# A nanobody against a DUF116 domain-containing protein

The target is a DUF116 domain-containing protein from unclassified Elusimicrobiota.

Target sequence: MFPCLKKEKYSEKEYNAAVEKMNRAMESRFAAVPFNERLIFVPQCLRNIGKCKATECGSYYICMECGACKVGPLAAKARALGYKGFYILKGGRTVEKLLKELKPKAILGIACYFEGFQGFKEGQKHGVIVQFSPLTKDGCVHTDLDLEETIKVIEKY

Starting nanobody, numbered sequentially along the chain: QVQLVESGGGLVQAGGSLTLSCVASGRSLSLYAMGWFRQAPGKEREFVAAISSNGDSTNYADSVKGRFTISRDDAKNTVYLQMNSLKPEETAVYYCAASLHFTPSDRAEYYHYWGQGTQVTVSS

Structure prediction before any mutation:
Amino acid sequence: MFPCLKKEKYSEKEYNAAVEKMNRAMESRFAAVPFNERLIFVPQCLRNIGKCKATECGSYYICMECGACKVGPLAAKARALGYKGFYILKGGRTVEKLLKELKPKAILGIACYFEGFQGFKEGQKHGVIVQFSPLTKDGCVHTDLDLEETIKVIEKY
Amino acid sequence: QVQLVESGGGLVQAGGSLTLSCVASGRSLSLYAMGWFRQAPGKEREFVAAISSNGDSTNYADSVKGRFTISRDDAKNTVYLQMNSLKPEETAVYYCAASLHFTPSDRAEYYHYWGQGTQVTVSS
């Protein structure tokens, strides 16, 4: 019987530490997965909504690499390396849908720490290796990231 | 948003060769994984070949492996299907398809844009 963890009352620091610990534990396994078996998920709040040319596909967007925000350079890097795919998520249910449809061996989630924690749980549920790269802005409205640090994670092999 | 036009179909004798072309307009093909499918009269559409957006990965139906080659020339916005040692059962309309995903797939629902097709007829 699995213990009840769904009502956790972690402090923000404890929550972040748990995600960082899981990230370190999975790092070498993630690096061992070929790029063409990895997906990348980014949140839609990174988009420059007024200028974004992403193509909408139901519950997610596909970046058209238009250059209006940091999503473009990340998508271009993933494509050049031969990642399986790169998706701008509208919501969390999209992760489960894409895992079932595309059946990757690994995912890299670019997210806030709370969403990162949920990503590790979803990956465990589907037997998928997870890595997390954090957003740098508080909250999920008009967020940001460190481009160089995120690219280092994308390039890990 | 991207328009795909196939060409190069025609009549060929069994054992012969044929090269199909798929030219894109409206958008650069460099963003898309590309595929070829075919449909014979009275049969379901079936997968033939696919190539990743960066060109490094390909996938072929078992029935054509070793005889068909998919390639892309992003500078010409064109995808090719070189078909060698053609068999009469490969008579079909051949369709070019483009996917917003990065990697090739053998599933037709994976592809978002389709051409109108080109007829290939292989005579015995």

All structures and binding outcomes here come from a prediction model, not from measurement.

## CDR1 and CDR3 at the target surface

Step 1 replaces L with W at position 31 in the binder's CDR1, where leucine lies against target M64 and E65. The replacement is predicted to be deleterious, and the starting design remains the parent, the best design so far. Tryptophan touches the same two residues, but binder S53 loses contact with target R79, and binder N54 loses its hydrogen bond to the target's A80 backbone. The larger ring may nudge CDR2 away.

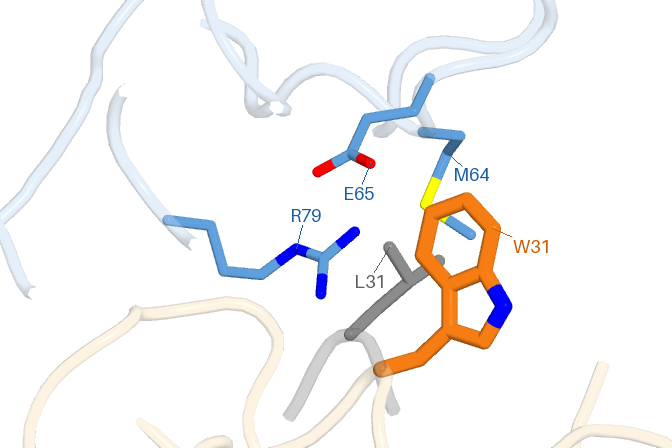
L to W at position 31 beside target M64, E65 and R79, with the old side chain gray, the new one orange and the target's residues blue. The close-ups each come from a single predicted structure, whose polar contacts are dashed; the discussion ignores those that don't recur across predictions.

Step 2 changes R to I at position 107 in CDR3. The arginine donates a hydrogen bond to the backbone of target E101. The variant scores below the parent and is dropped. It cannot be placed reliably on the target, plausibly because a short nonpolar side chain cannot supply that bond.

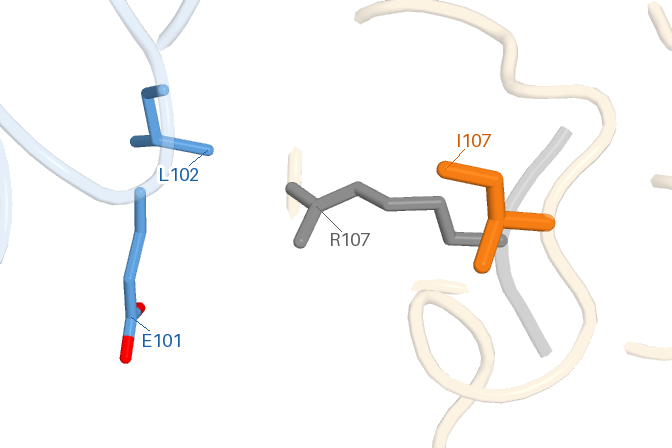
R to I at position 107, with target E101 and L102.

In step 3, L becomes Y at position 100, a CDR3 residue resting on target T55 and I62. This brings a predicted gain, and the variant becomes the parent. Tyrosine keeps both contacts and also reaches target C57 and M64. Its ring probably suits this largely nonpolar patch, though the extra contacts need not be the whole explanation.

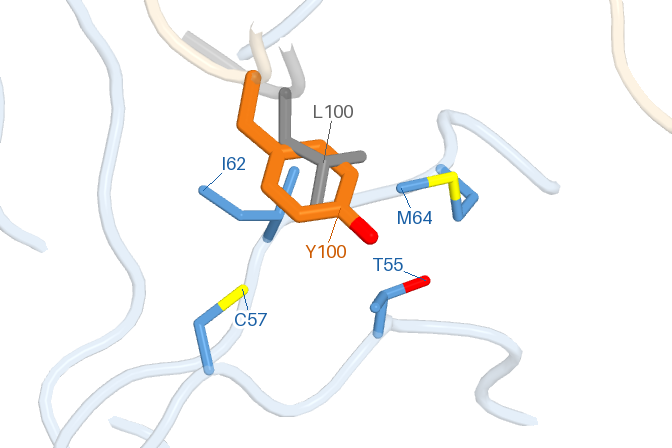
L to Y at position 100, with target T55, C57, I62 and M64.

Step 4 takes S to F at position 105, where the CDR3 serine has no lasting contact with the target. The predicted loss is large, so serine stays. No dependable binding arrangement emerges; in this parent, the loop may be unable to accommodate the ring.

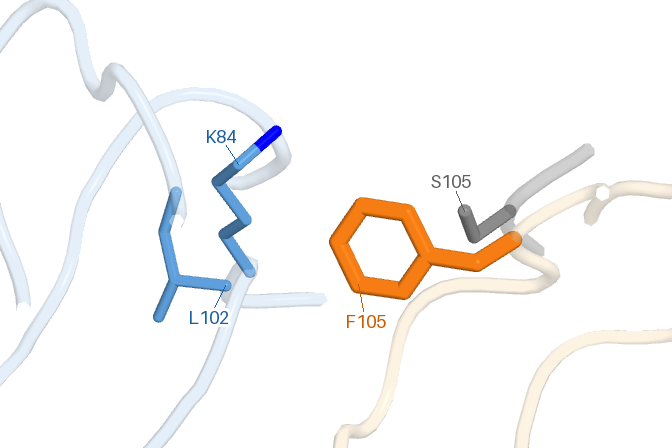
S to F at position 105, with target K84 and L102.

## CDR2 and the target helix at R79

Step 5 substitutes S with W at position 53 in CDR2. The serine sits against R79, on a target helix. The variant scores far below the parent and is discarded. Its placement is uncertain, and a likely reason is that a space fitting serine has no room for tryptophan.

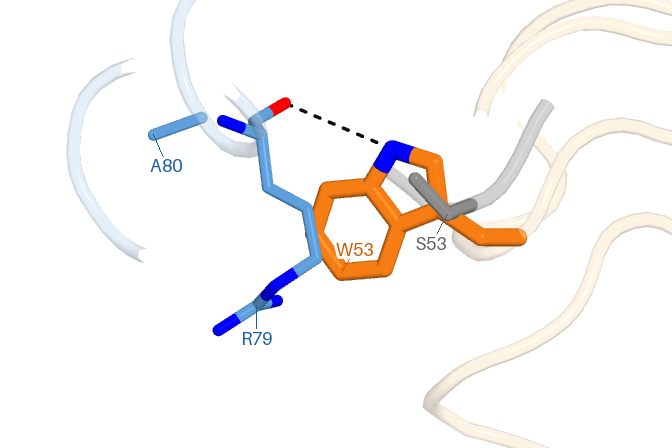
S to W at position 53, with target R79 and A80.

## CDR3 along the target's strands

Step 6 changes H to E at position 101. This binder histidine forms a hydrogen bond with target Y87 and leans on both Y87 and L102. The replacement is predicted to be strongly deleterious and is not kept. The model finds no convincing way to dock the variant. Glutamate is polar, but it lacks the ring and brings a negative charge, either of which could matter.

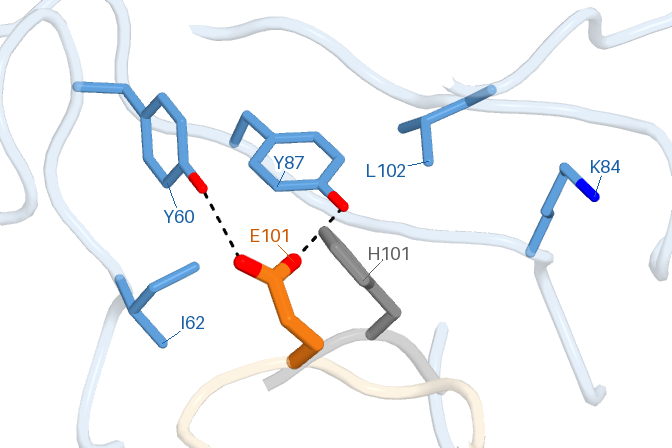
H to E at position 101, with target Y60, I62, K84, Y87 and L102.

Step 7 returns to position 100 with Y to P. The tyrosine spans target T55, C57, I62 and M64. Proline scores above it and is carried into the new parent. Of those four partners, only I62 remains. Elsewhere, binder L31 gains contact with target R79, while binder Y110 loses a hydrogen bond to the target's E101 backbone. The contacts do not explain the gain; proline restricts the backbone and may hold CDR3 in a favorable shape.

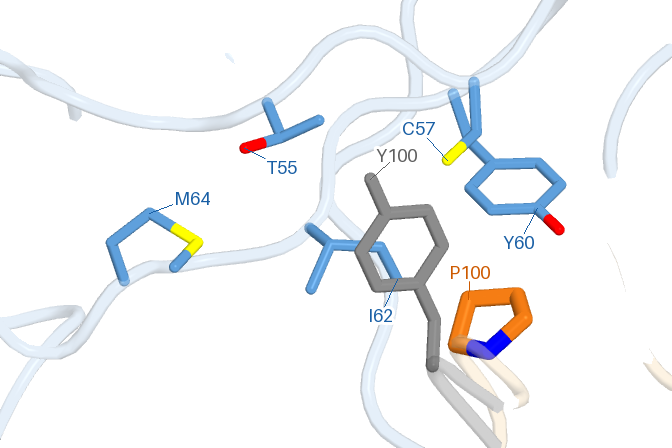
Y to P at position 100, with target T55, C57, Y60, I62 and M64.

Step 8 tries H to F at position 101, where histidine still bonds to target Y87 and touches L102. A large predicted loss follows, and histidine is retained. Again the complex is poorly defined. Phenylalanine offers a ring without hydrogen-bonding groups, and glutamate offered polarity without a ring, so the site seems to want both.

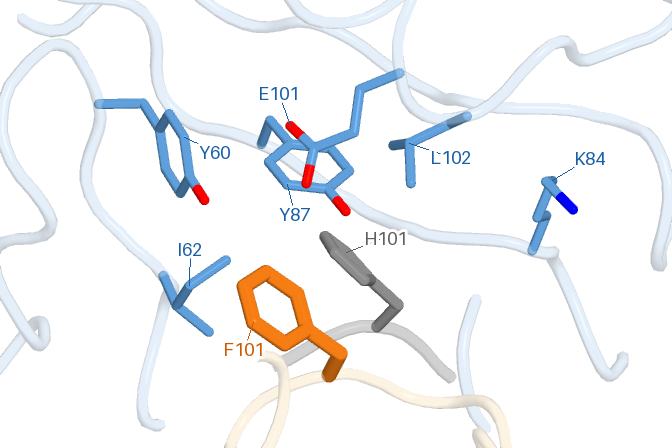
H to F at position 101, with target Y60, I62, K84, Y87, E101 and L102.

Step 9 replaces F with I at position 102. The phenylalanine nestles among target A78, R79, Y83, K84, G85 and F86, and its backbone forms a hydrogen bond with that of K84. The variant falls far below the parent in score and is set aside. The binder shifts, and isoleucine reaches only R79 and G85. Binder R27 and S30 lose hydrogen bonds to target T55 and R79, respectively, and binder H101 leaves target L102. Isoleucine branches next to the backbone, which may keep it from settling into this pocket.

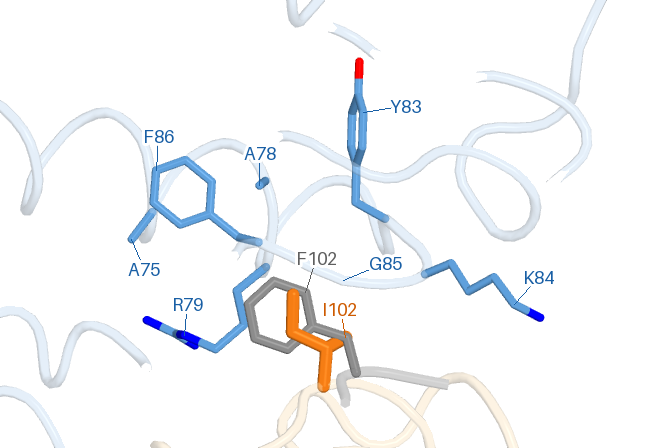
F to I at position 102, with target A75, A78, R79, Y83, K84, G85 and F86.

## The rim of the interface and the central pocket

Step 10 is Y to A at position 110, a CDR3 tyrosine that lies on target L102. It is predicted to be deleterious, and the parent stands. Alanine makes no persistent contact, suggesting that this position needs a side chain long enough to reach the target helix.

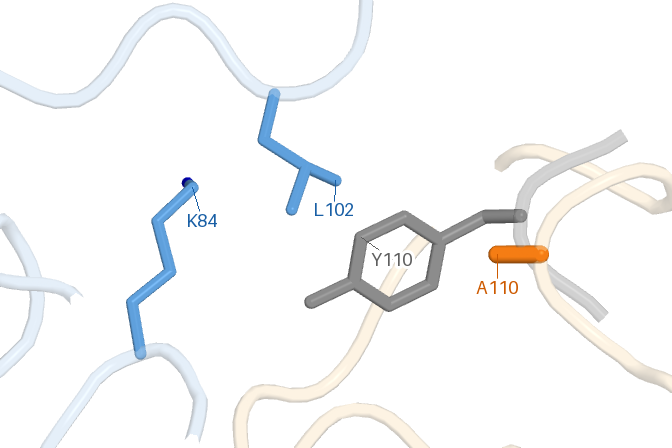
Y to A at position 110, with target K84 and L102.

Step 11 changes S to Q at position 30 in CDR1, where the serine's backbone accepts a hydrogen bond from target R79. The predicted effect is neutral, so the parent is unchanged. Glutamine only grazes R79, while binder R27 gains a hydrogen bond to the target's K53 backbone. The two changes may offset each other.

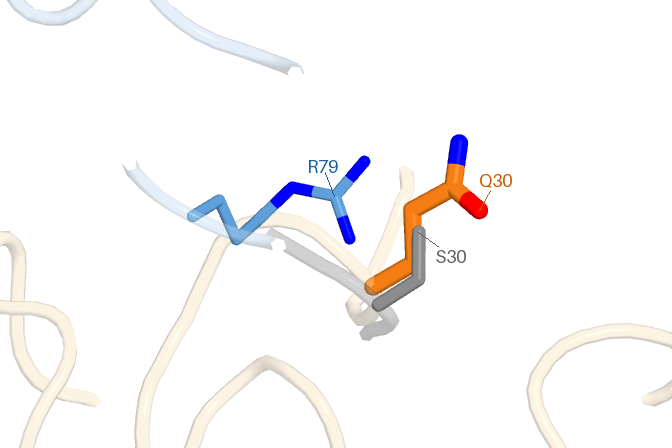
S to Q at position 30, with target R79.

Step 12 revisits position 102 with F to L, in the target pocket lined by A78, R79 and Y83 through F86. The variant scores level with the parent and is not adopted. Leucine keeps R79, Y83, K84 and G85, along with the backbone bond to K84. Binder N54 gains contact with target R79 as binder S30 loses its bond there. Like phenylalanine, leucine branches one carbon farther out than isoleucine, so shape appears to matter more than aromaticity.

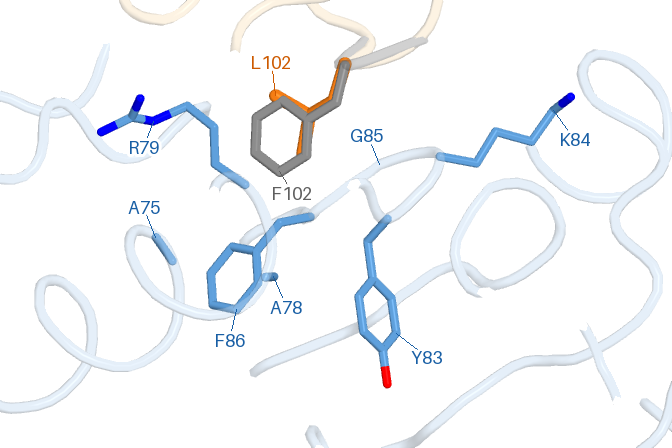
F to L at position 102, with target A75, A78, R79, Y83, K84, G85 and F86.

Step 13 exchanges Y for M at position 32, a CDR1 residue that just brushes target M64. This is predicted to be neutral, and tyrosine stays. Methionine has no regular partner on the target, although binder P100 now touches target C57. So marginal a contact probably costs little to lose.

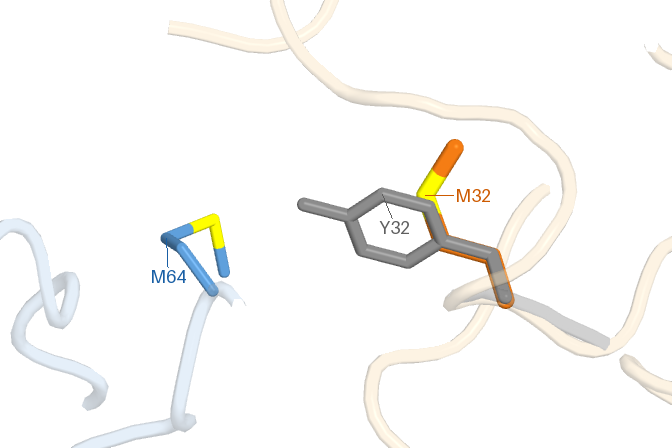
Y to M at position 32, with target M64.

Step 14 takes T to N at position 103 in CDR3, where threonine rests against target N36 and K84. With no clear predicted gain or loss, the parent is kept. Asparagine scarcely reaches K84. Binder Y32 settles on target M64, and binder H101 trades target L102 for Y60 and I62. Binder R27 loses its hydrogen bond to target T55, and binder F102 its backbone bond to target K84. These rearrangements seem to balance out.

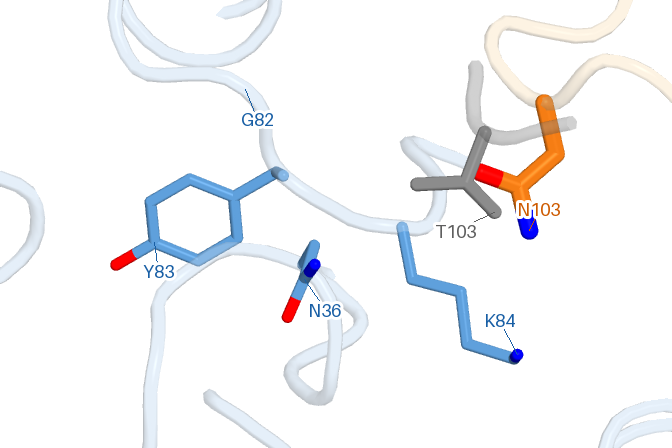
T to N at position 103, with target N36, G82, Y83 and K84.

## CDR3 and CDR1 near target L102 and M64

Step 15 applies S to F at position 105 to the current parent, whose serine also makes no sustained target contact. The replacement is predicted to be beneficial, and the variant becomes the parent. The ring lies on target L102, a good nonpolar partner. Binder Y32, P100 and H101 gain contacts with target M64, T55 and Y60, respectively. H101 leaves L102, and the R27 and F102 hydrogen bonds lost in step 14 disappear here too.

The same replacement gave a large predicted loss in step 4, and the two parents differ only at position 100. Proline there, in place of tyrosine, may shape the loop so that the ring can fit.

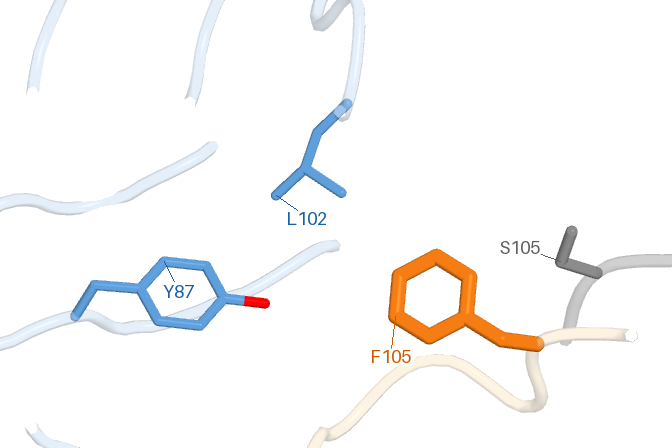
S to F at position 105, with target Y87 and L102.

Step 16 changes P to D at position 100, where proline touches target T55 and I62. The variant scores far below the parent and is dropped. Aspartate keeps only I62. Since proline itself scored well with just that contact, the likelier causes are a charge against a nonpolar patch and a less constrained loop.

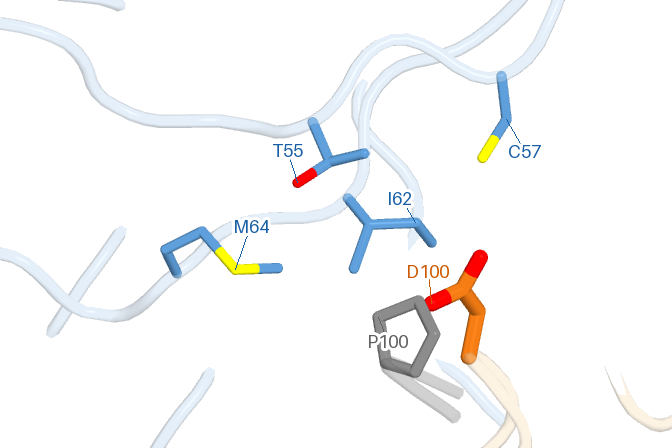
P to D at position 100, with target T55, C57, I62 and M64.

Step 17 replaces Y with F at position 32, where the ring now lies against target M64. The predicted outcome is neutral, and the parent is retained. Phenylalanine makes the same contact, so the hydroxyl appears dispensable.

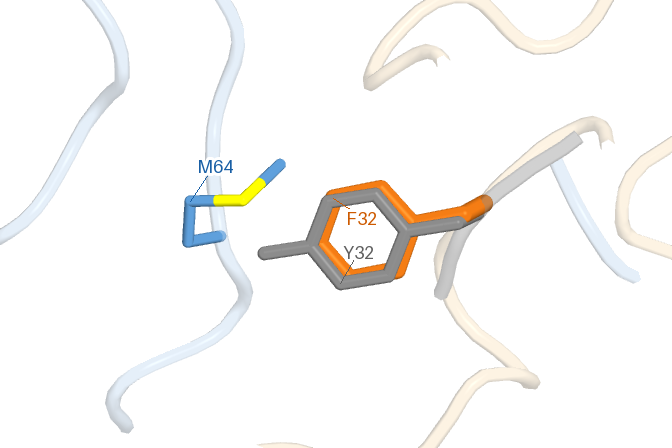
Y to F at position 32, with target M64.

## The interface as a whole

The best design is the parent from step 15, carrying L to P at position 100 and S to F at position 105. It scores far above the starting design, and its interface is modelled with confidence.

Final sequence: QVQLVESGGGLVQAGGSLTLSCVASGRSLSLYAMGWFRQAPGKEREFVAAISSNGDSTNYADSVKGRFTISRDDAKNTVYLQMNSLKPEETAVYYCAASPHFTPFDRAEYYHYWGQGTQVTVSS

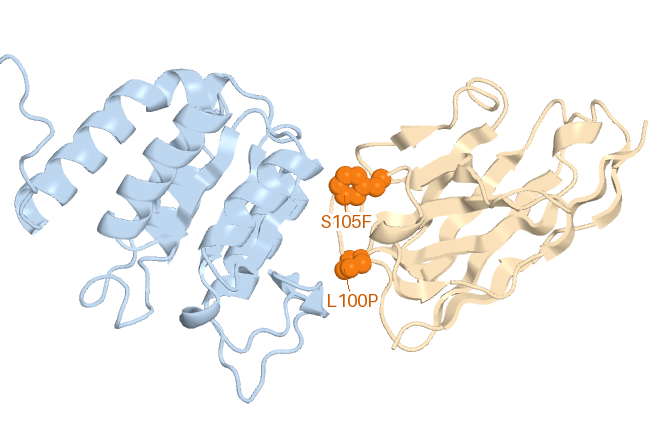
The final complex, with the target pale blue, the binder pale orange and the side chains that differ from the start as orange spheres.

The predictions favor an interface carried by CDR3. Binder position 100 needs an uncharged residue over target T55 and I62, with proline the best of those tried. Position 101 favors histidine, a polar ring that bonds to target Y87. Position 102 takes phenylalanine or leucine in the pocket between target R79 and G85. Phenylalanine at 105 covers target L102, but is favored only alongside P100. Arginine at 107 and tyrosine at 110 are worth keeping, the latter ending with a hydrogen bond to target E101.

In CDR1 and CDR2, the predictions favor leucine at binder position 31 against target M64 and E65, and a small residue at 53 beside target R79. Binder positions 30, 32 and 103 tolerate the alternatives tried. They disfavor tryptophan at 31 or 53, a negative charge at 100 or 101, a purely nonpolar ring at 101, isoleucine at 102 or 107, and alanine at 110.